Nanobody design against fluorescence recovery protein

The site on cyanobacterial fluorescence recovery protein posed a problem of mixed chemistry. Along its helical face, glutamates and arginines lay among aromatic and small side chains, and a neighbouring loop also mixed charged and aromatic residues. A binder had to cover nonpolar surface while leaving the nearby charges with water or a suitable partner.

All structures and binding effects here were computational predictions, not experimental measurements.

Target sequence: MVESALITWSDDEQAIAEEAFSCAYARAVQTVISTVRREADSINNAQSLWRLHDYLSTQRHVMEGRFDFRLEGILFVFASLVKENLLDLQELDGLDADKLAKIKAMSRF

Starting nanobody (VHH) sequence: QVQLVESGGGLVQPGGSLRLSCAASGSSGKVFISGWYRQAPGKQRELVAHISIRGITDYADSVKGRFTISRDNAKNTVYLQMNSLKPEDTAVYYCNEYVLVPLPSGGLTVRGNDSWGQGTQVTVSS

Numbering runs sequentially along each chain and follows no antibody scheme. Every change was made to the nanobody, and each design was built on and compared with the incumbent, the best design up to that point.

Design 1. The G55Y variant, modelled in complex with the target, was seemingly a weaker binder. G55, in CDR2, only grazed the target's E19, and the tyrosine did no more, so its ring added no useful contact. The contacts did not explain the decline. One possibility was that the loop needed a backbone conformation that glycine adopts more easily than other residues. The starting design remained the incumbent.

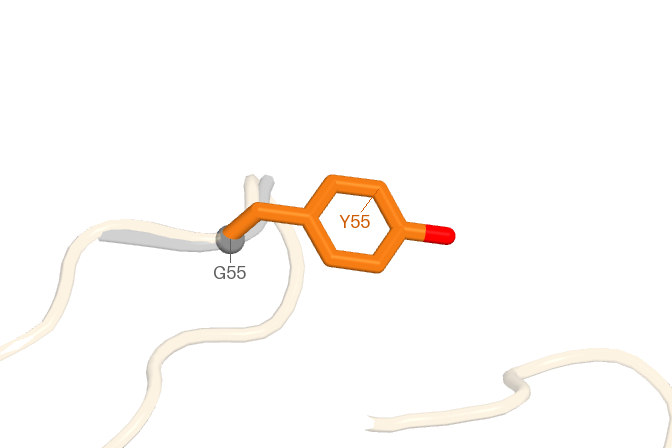
G55Y in close-up, with the old side chain gray and the new one orange; target residues are blue in these views, but none is close enough to be drawn here. The close-ups each come from a single predicted structure, whose polar contacts are dashed; the text counts only contacts that most of the models share.

Design 2. With the incumbent as the baseline, R54Y sharply lowered predicted affinity, and it was discarded. R54, in CDR2, had lain against the target's I16 and E19, formed a salt bridge and a backbone hydrogen bond with E19, and hydrogen-bonded to the backbone of E91 and D93. The variant could not be placed reliably on the target. Tyrosine has neither the positive charge nor the several hydrogen-bond donors of arginine, which probably made it a poor match for this acidic patch.

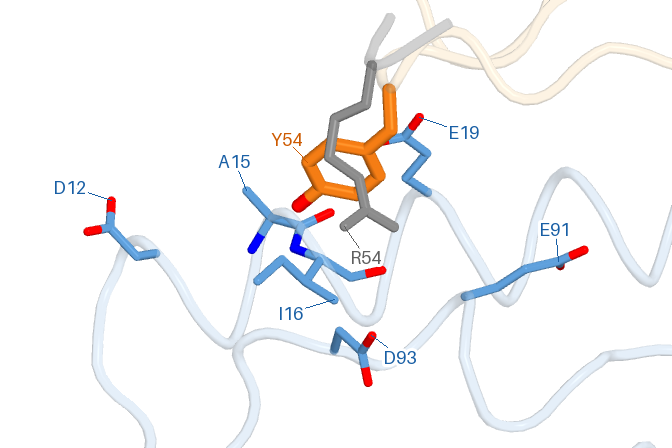
R54Y laid onto the earlier design's pose, with target residues I16, E19, E91 and D93 among those drawn.

Design 3. If T109K were made, binding would probably be compromised, so the incumbent stayed. T109, in CDR3, had hydrogen-bonded to the backbone of the target's F67, whereas lysine found no lasting partner. The binder also lost the bonds from S105 to the target's D68 and from the I53 backbone to E19. A short hydroxyl-bearing side chain seemed better suited to the nearby backbone than a long, flexible, charged one.

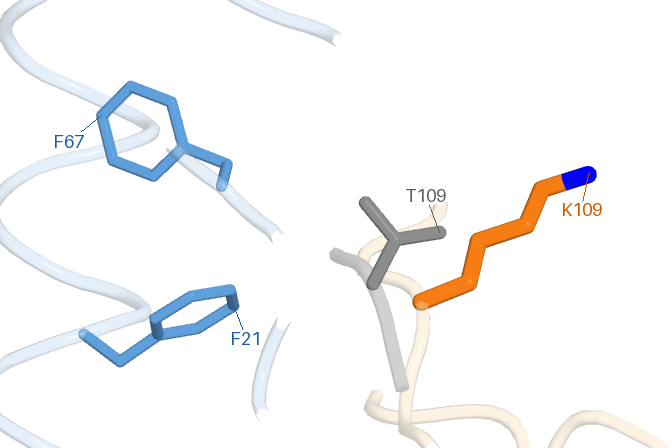
T109K beside target residues F21 and F67.

Design 4. The L108G variant was a drop, predicted to bind the target far worse. L108, in CDR3, had rested against the target's F69, and the two residues had shared a backbone-to-backbone hydrogen bond. With glycine, the modelled binding position became uncertain. Glycine could in principle make the same bond, so the likelier causes were the missing nonpolar side chain and a more flexible loop.

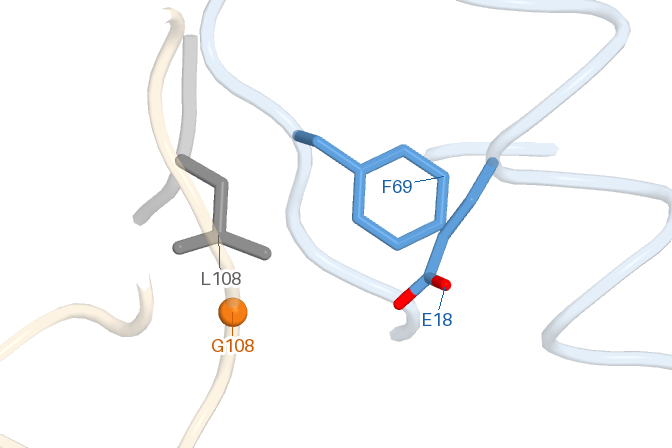
L108G laid onto the earlier design's pose, near target residues E18 and F69.

Design 5. Modelled with the target, the I56K variant appeared to be a weaker binder and was set aside. I56, in CDR2, had packed against the target's E91. Lysine kept that contact and added a salt bridge to E91, but it also brought a positive charge close to the target's R27. The binder's Y98 gained contact with A26, while I53 lost its backbone bond to E19, and R54 lost both its contact with I16 and its bond to the E91 backbone. Repulsion and the disturbance to CDR2 probably outweighed the new salt bridge.

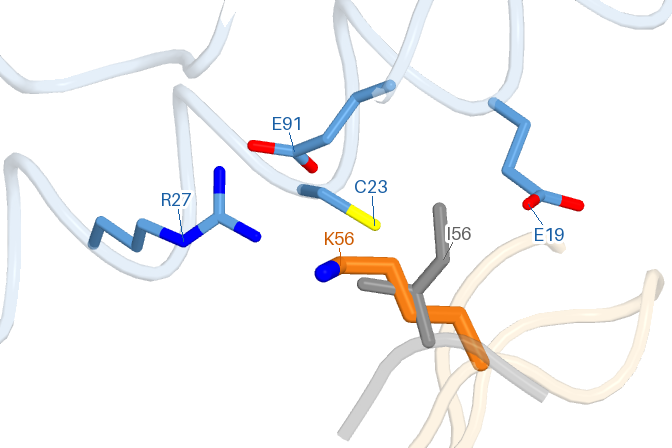
I56K with target residues E19, C23, R27 and E91.

Design 6. Against the incumbent, R54G/S105L/T109S greatly reduced predicted affinity and was not kept. No dependable complex emerged. Glycine removed the CDR2 arginine's salt bridge to the target's E19, and leucine removed the CDR3 hydroxyl that had bonded to D68. Serine kept a hydroxyl at position 109, though whether it could still reach the F67 backbone was unknown. Losing the arginine was a plausible cause given design 2, but the three effects could not be separated.

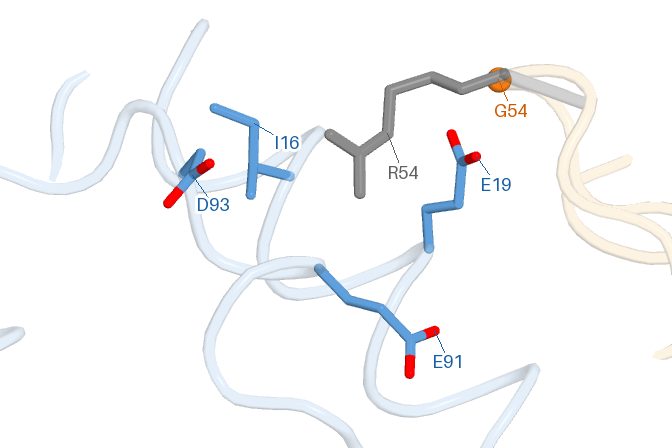
The R54G change, with target residues I16, E19, E91 and D93.

Design 7. If R54Y/G107R/L108Q were made, binding would probably be severely compromised. Again the binder had no trustworthy placement. R54Y had already been enough to cause this in design 2, so little could be learned about the two CDR3 changes. One put a large cation where glycine had skimmed the target's D68, F69 and R70, and the other put a polar amide in place of the leucine against F69. None was carried forward.

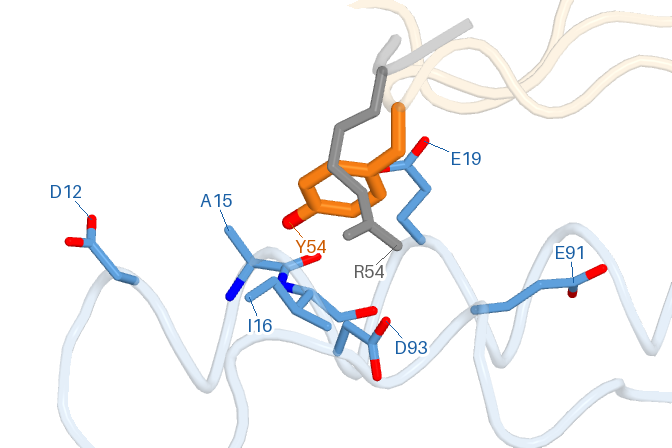
The R54Y change laid onto the earlier design's pose, near target residues I16, E19, E91 and D93.

Design 8. The F32L variant was a keeper, predicted to bind the target better. F32, in CDR1, had leaned on the target's E18 and E19. Leucine kept the contact with E18 and exchanged E19 for S22. Elsewhere, the binder's I56 gained contact with the target's C23, and Y98 with A26. The smaller aliphatic side chain may have let the nanobody settle more closely against the helix than the rigid ring had. This design became the incumbent.

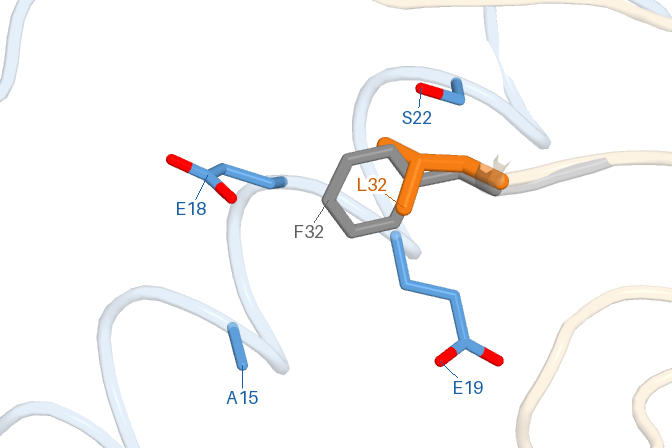
F32L with target residues A15, E18, E19 and S22.

Design 9. The L100Y/S105A/V110M variant, modelled in complex with the target, was seemingly a much weaker binder and was dropped. All three positions lay in CDR3. In the incumbent, L100 touched the target's E18 and F21, V110 sat against F21, S22 and Y25, and S105 hydrogen-bonded to D68 and R70. The variant gave no credible binding arrangement. Enlarging both residues beside F21 may have crowded that patch, and alanine lacked the serine hydroxyl, but no single change could be blamed.

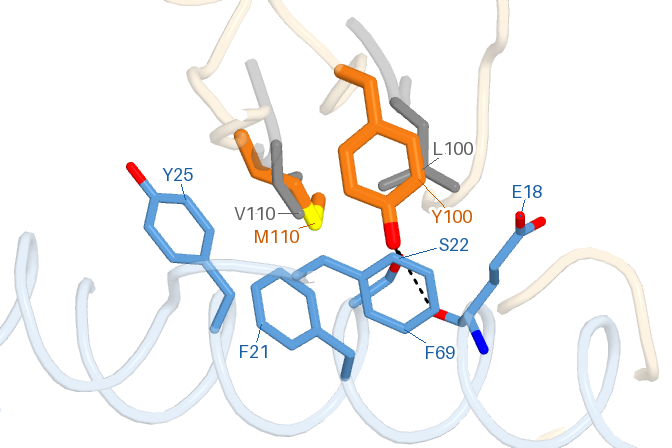
The L100Y and V110M changes, with target residues E18, F21, S22, Y25 and F69.

Design 10. Relative to the incumbent, G107E lowered predicted affinity by a large margin, and it was rejected. G107, in CDR3, had only brushed the target's D68, F69 and R70, yet with glutamate the complex could not be modelled with confidence. Such light contacts did not account for so large an effect. The loop may have needed glycine's backbone freedom or small size, and the new carboxylate may also have been repelled by D68.

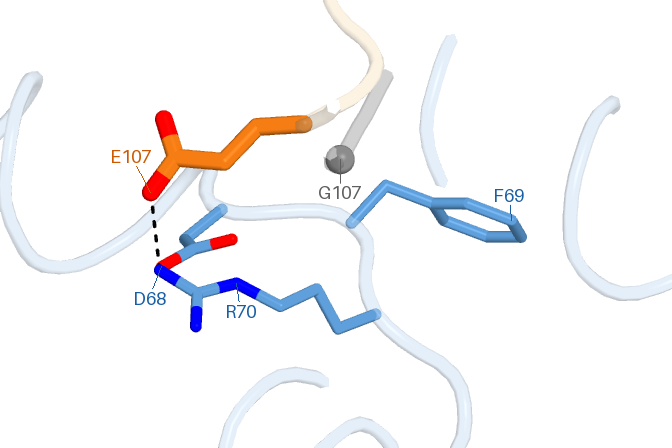
G107E next to target residues D68, F69 and R70.

Design 11. Were G55D/L100M/G107A made, binding would probably suffer badly, so the incumbent was unchanged. The binder's position on the target was left unresolved. Aspartate added a negative charge near the target's E19, methionine replaced the branched leucine against E18 and F21, and alanine added a methyl group beside the D68 to R70 stretch. Both glycines had also been sensitive in designs 1 and 10, but this combination isolated neither.

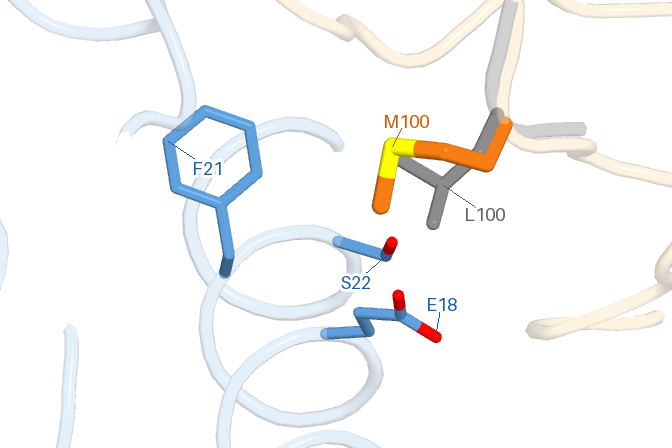
The L100M change, with target residues E18, F21 and S22.

Design 12. The L108R/T109F/V110E variant was a drop, with far worse predicted binding. In CDR3, arginine lost the packing and the backbone bond that L108 had made with the target's F69. Phenylalanine gave up the hydrogen bond to F67 but packed against F21, Y25 and F67. Glutamate hardly reached Y25, where valine had covered F21, S22 and Y25. The binder's Y98 also came away from Y25 and A26, and L103 from D68. The new aromatic contacts apparently could not make up for these losses, which accompanied two charges placed against a largely nonpolar surface.

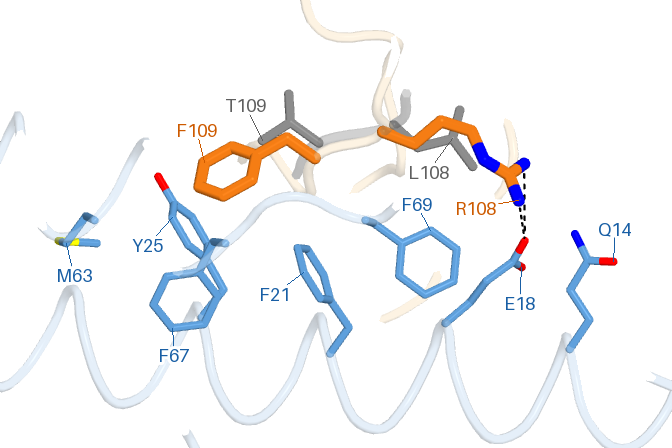
The L108R and T109F changes, with target residues including F21, Y25, F67 and F69.

Design 13. In the modelled complex, the S52T variant seemed a far weaker binder, and it was not retained. Threonine at this CDR2 position preserved both serine's hydrogen bond to the target's E19 and its packing there. The losses came elsewhere: the binder's R54 left I16, I56 left C23, and framework residue L47 left the target's Q30. The extra methyl group may have shifted the nanobody on the helix, although the local contacts gave no sign of trouble.

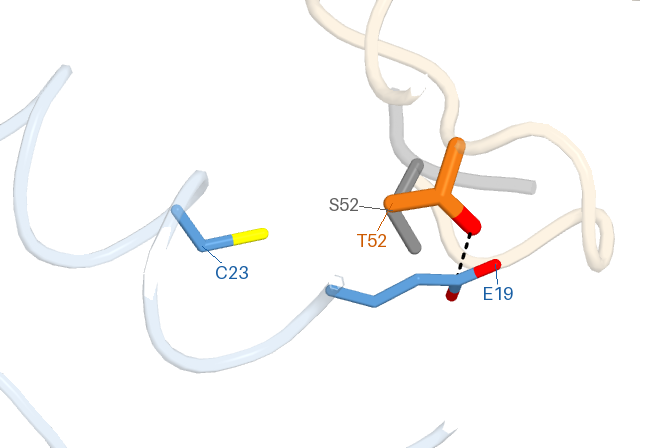
S52T with target residues E19 and C23.

Design 14. Taking the incumbent as the baseline, I33T markedly lowered predicted affinity and was discarded. I33, in CDR1, had packed against the target's S22 and C23, and the threonine variant found no convincing position on the target. Threonine keeps the branching of isoleucine but is shorter and carries a hydroxyl. The site probably favored a nonpolar group, since burying a hydroxyl without a good partner is costly.

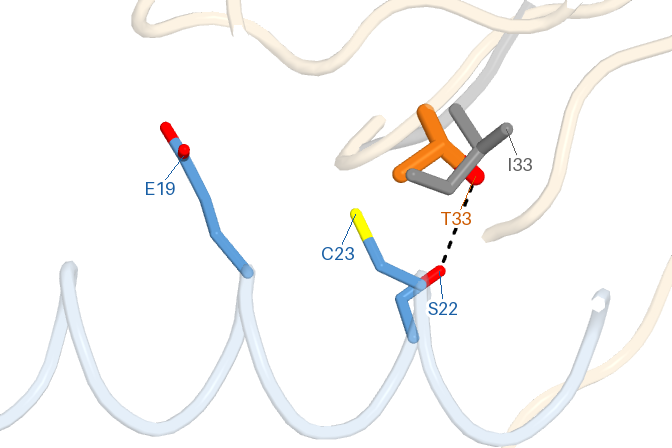
I33T with target residues E19, S22 and C23.

Design 15. If L100F were made, binding would probably be heavily compromised, and the incumbent stood. In CDR3, phenylalanine kept leucine's contacts with the target's E18 and F21 and reached F69 as well. However, the binder's L108 lost its own packing on F69, L32 came off E18, and I56 came off C23. The larger ring seemed to gain its extra contact by displacing well-seated neighbours.

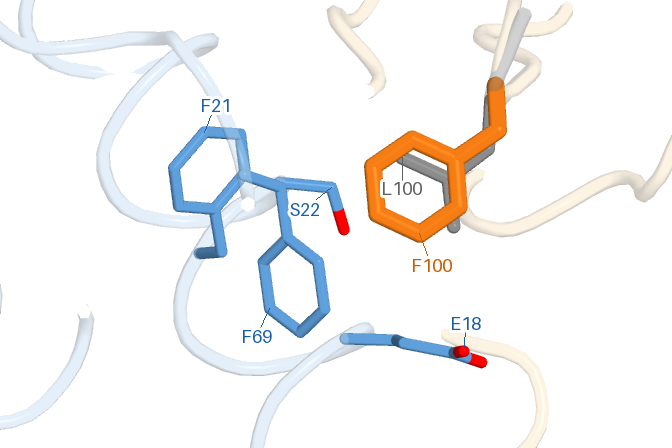
L100F with target residues E18, F21, S22 and F69.

Design 16. The L32V/I33Q/G55S variant was a drop, expected to bind the target worse. In CDR1, valine still touched the target's S22 but no longer reached E18, while glutamine kept the contacts with S22 and C23. Serine in CDR2 made no persistent contact, and the binder's Y98 lost A26. A shorter residue at 32, a polar one at 33 and the loss of glycine at 55 could each have contributed.

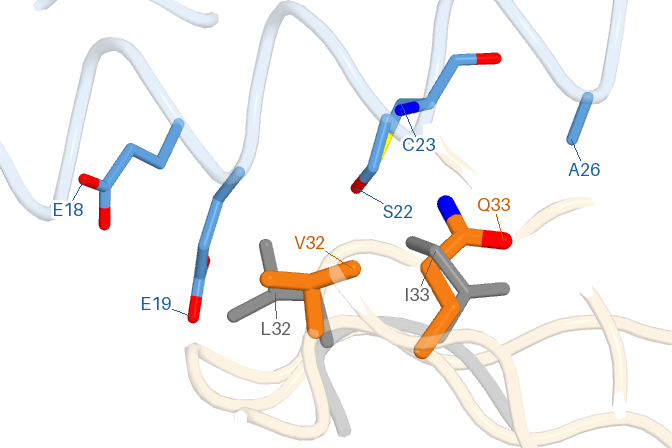
The L32V and I33Q changes, with target residues E18, E19, S22, C23 and A26.

Design 17. The S28I/L32M/I33V variant, modelled in complex with the target, was seemingly a stronger binder and became the incumbent. All three changes lay in CDR1. Position 28 had no stable target contact before or after. Methionine kept leucine's contacts with the target's E18 and S22 and added E19, while valine preserved the packing on S22 and C23. The binder's S105 lost its hydrogen bond to D68. Methionine's flexible reach may have helped, but no change was tested alone. Valine has nearly the shape of threonine, so its acceptance hinted that polarity, more than size, had been the problem in design 14.

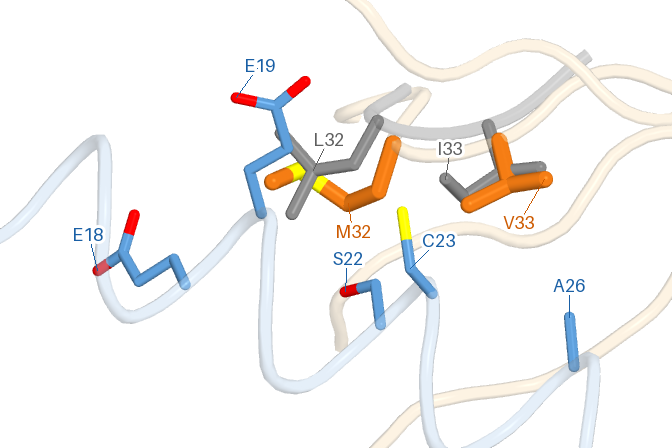
The L32M and I33V changes, with target residues E18, E19, S22, C23 and A26.

Design 17 was the best overall. It differed from the start by S28I/F32M/I33V, was predicted to bind far better, and had a confidently modelled interface.

Final sequence: QVQLVESGGGLVQPGGSLRLSCAASGSIGKVMVSGWYRQAPGKQRELVAHISIRGITDYADSVKGRFTISRDNAKNTVYLQMNSLKPEDTAVYYCNEYVLVPLPSGGLTVRGNDSWGQGTQVTVSS

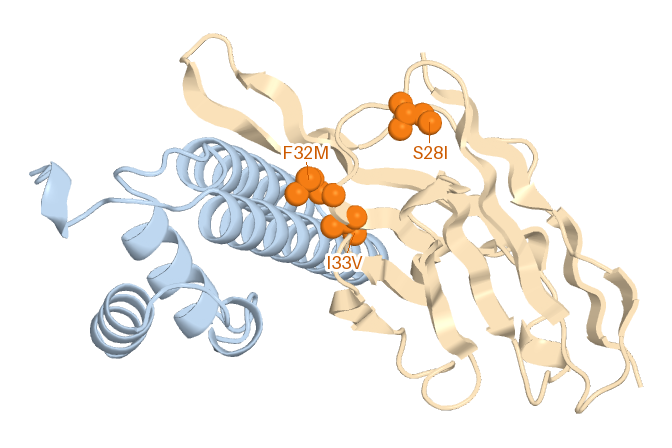
The whole final complex, with the target pale blue, the binder pale orange and the side chains that differ from the start as orange spheres.

On the target's acidic patch, the predictions favored a binder with arginine at 54 and serine at 52, both engaging E19, supported by the backbone of I53. They favored an aliphatic residue of sufficient reach at 32, leucine or methionine, against E18 and S22, and nonpolar isoleucine or valine at 33, against S22 and C23. Uncharged I56 suited the space near the target's E91 and R27. The final model also contained salt bridges from the binder's K30 to E18 and from D58 to R27, along with contacts from Y98, H50 and the framework, though none of these positions was varied.

On the target's aromatic patch and loop, the predictions favored the binder's modestly sized nonpolar L100, L108 and V110 against F21, Y25 and F69, with T109 bonding to the F67 backbone. S105 bonded to R70, although it was never changed alone. The predictions argued against replacing the glycines at 55 and 107, adding bulk at 52 or 100, making 33 polar, or introducing charge at 56 or across 107 to 110. A new salt bridge or aromatic contact did not improve predicted binding when it came at the expense of the surrounding fit.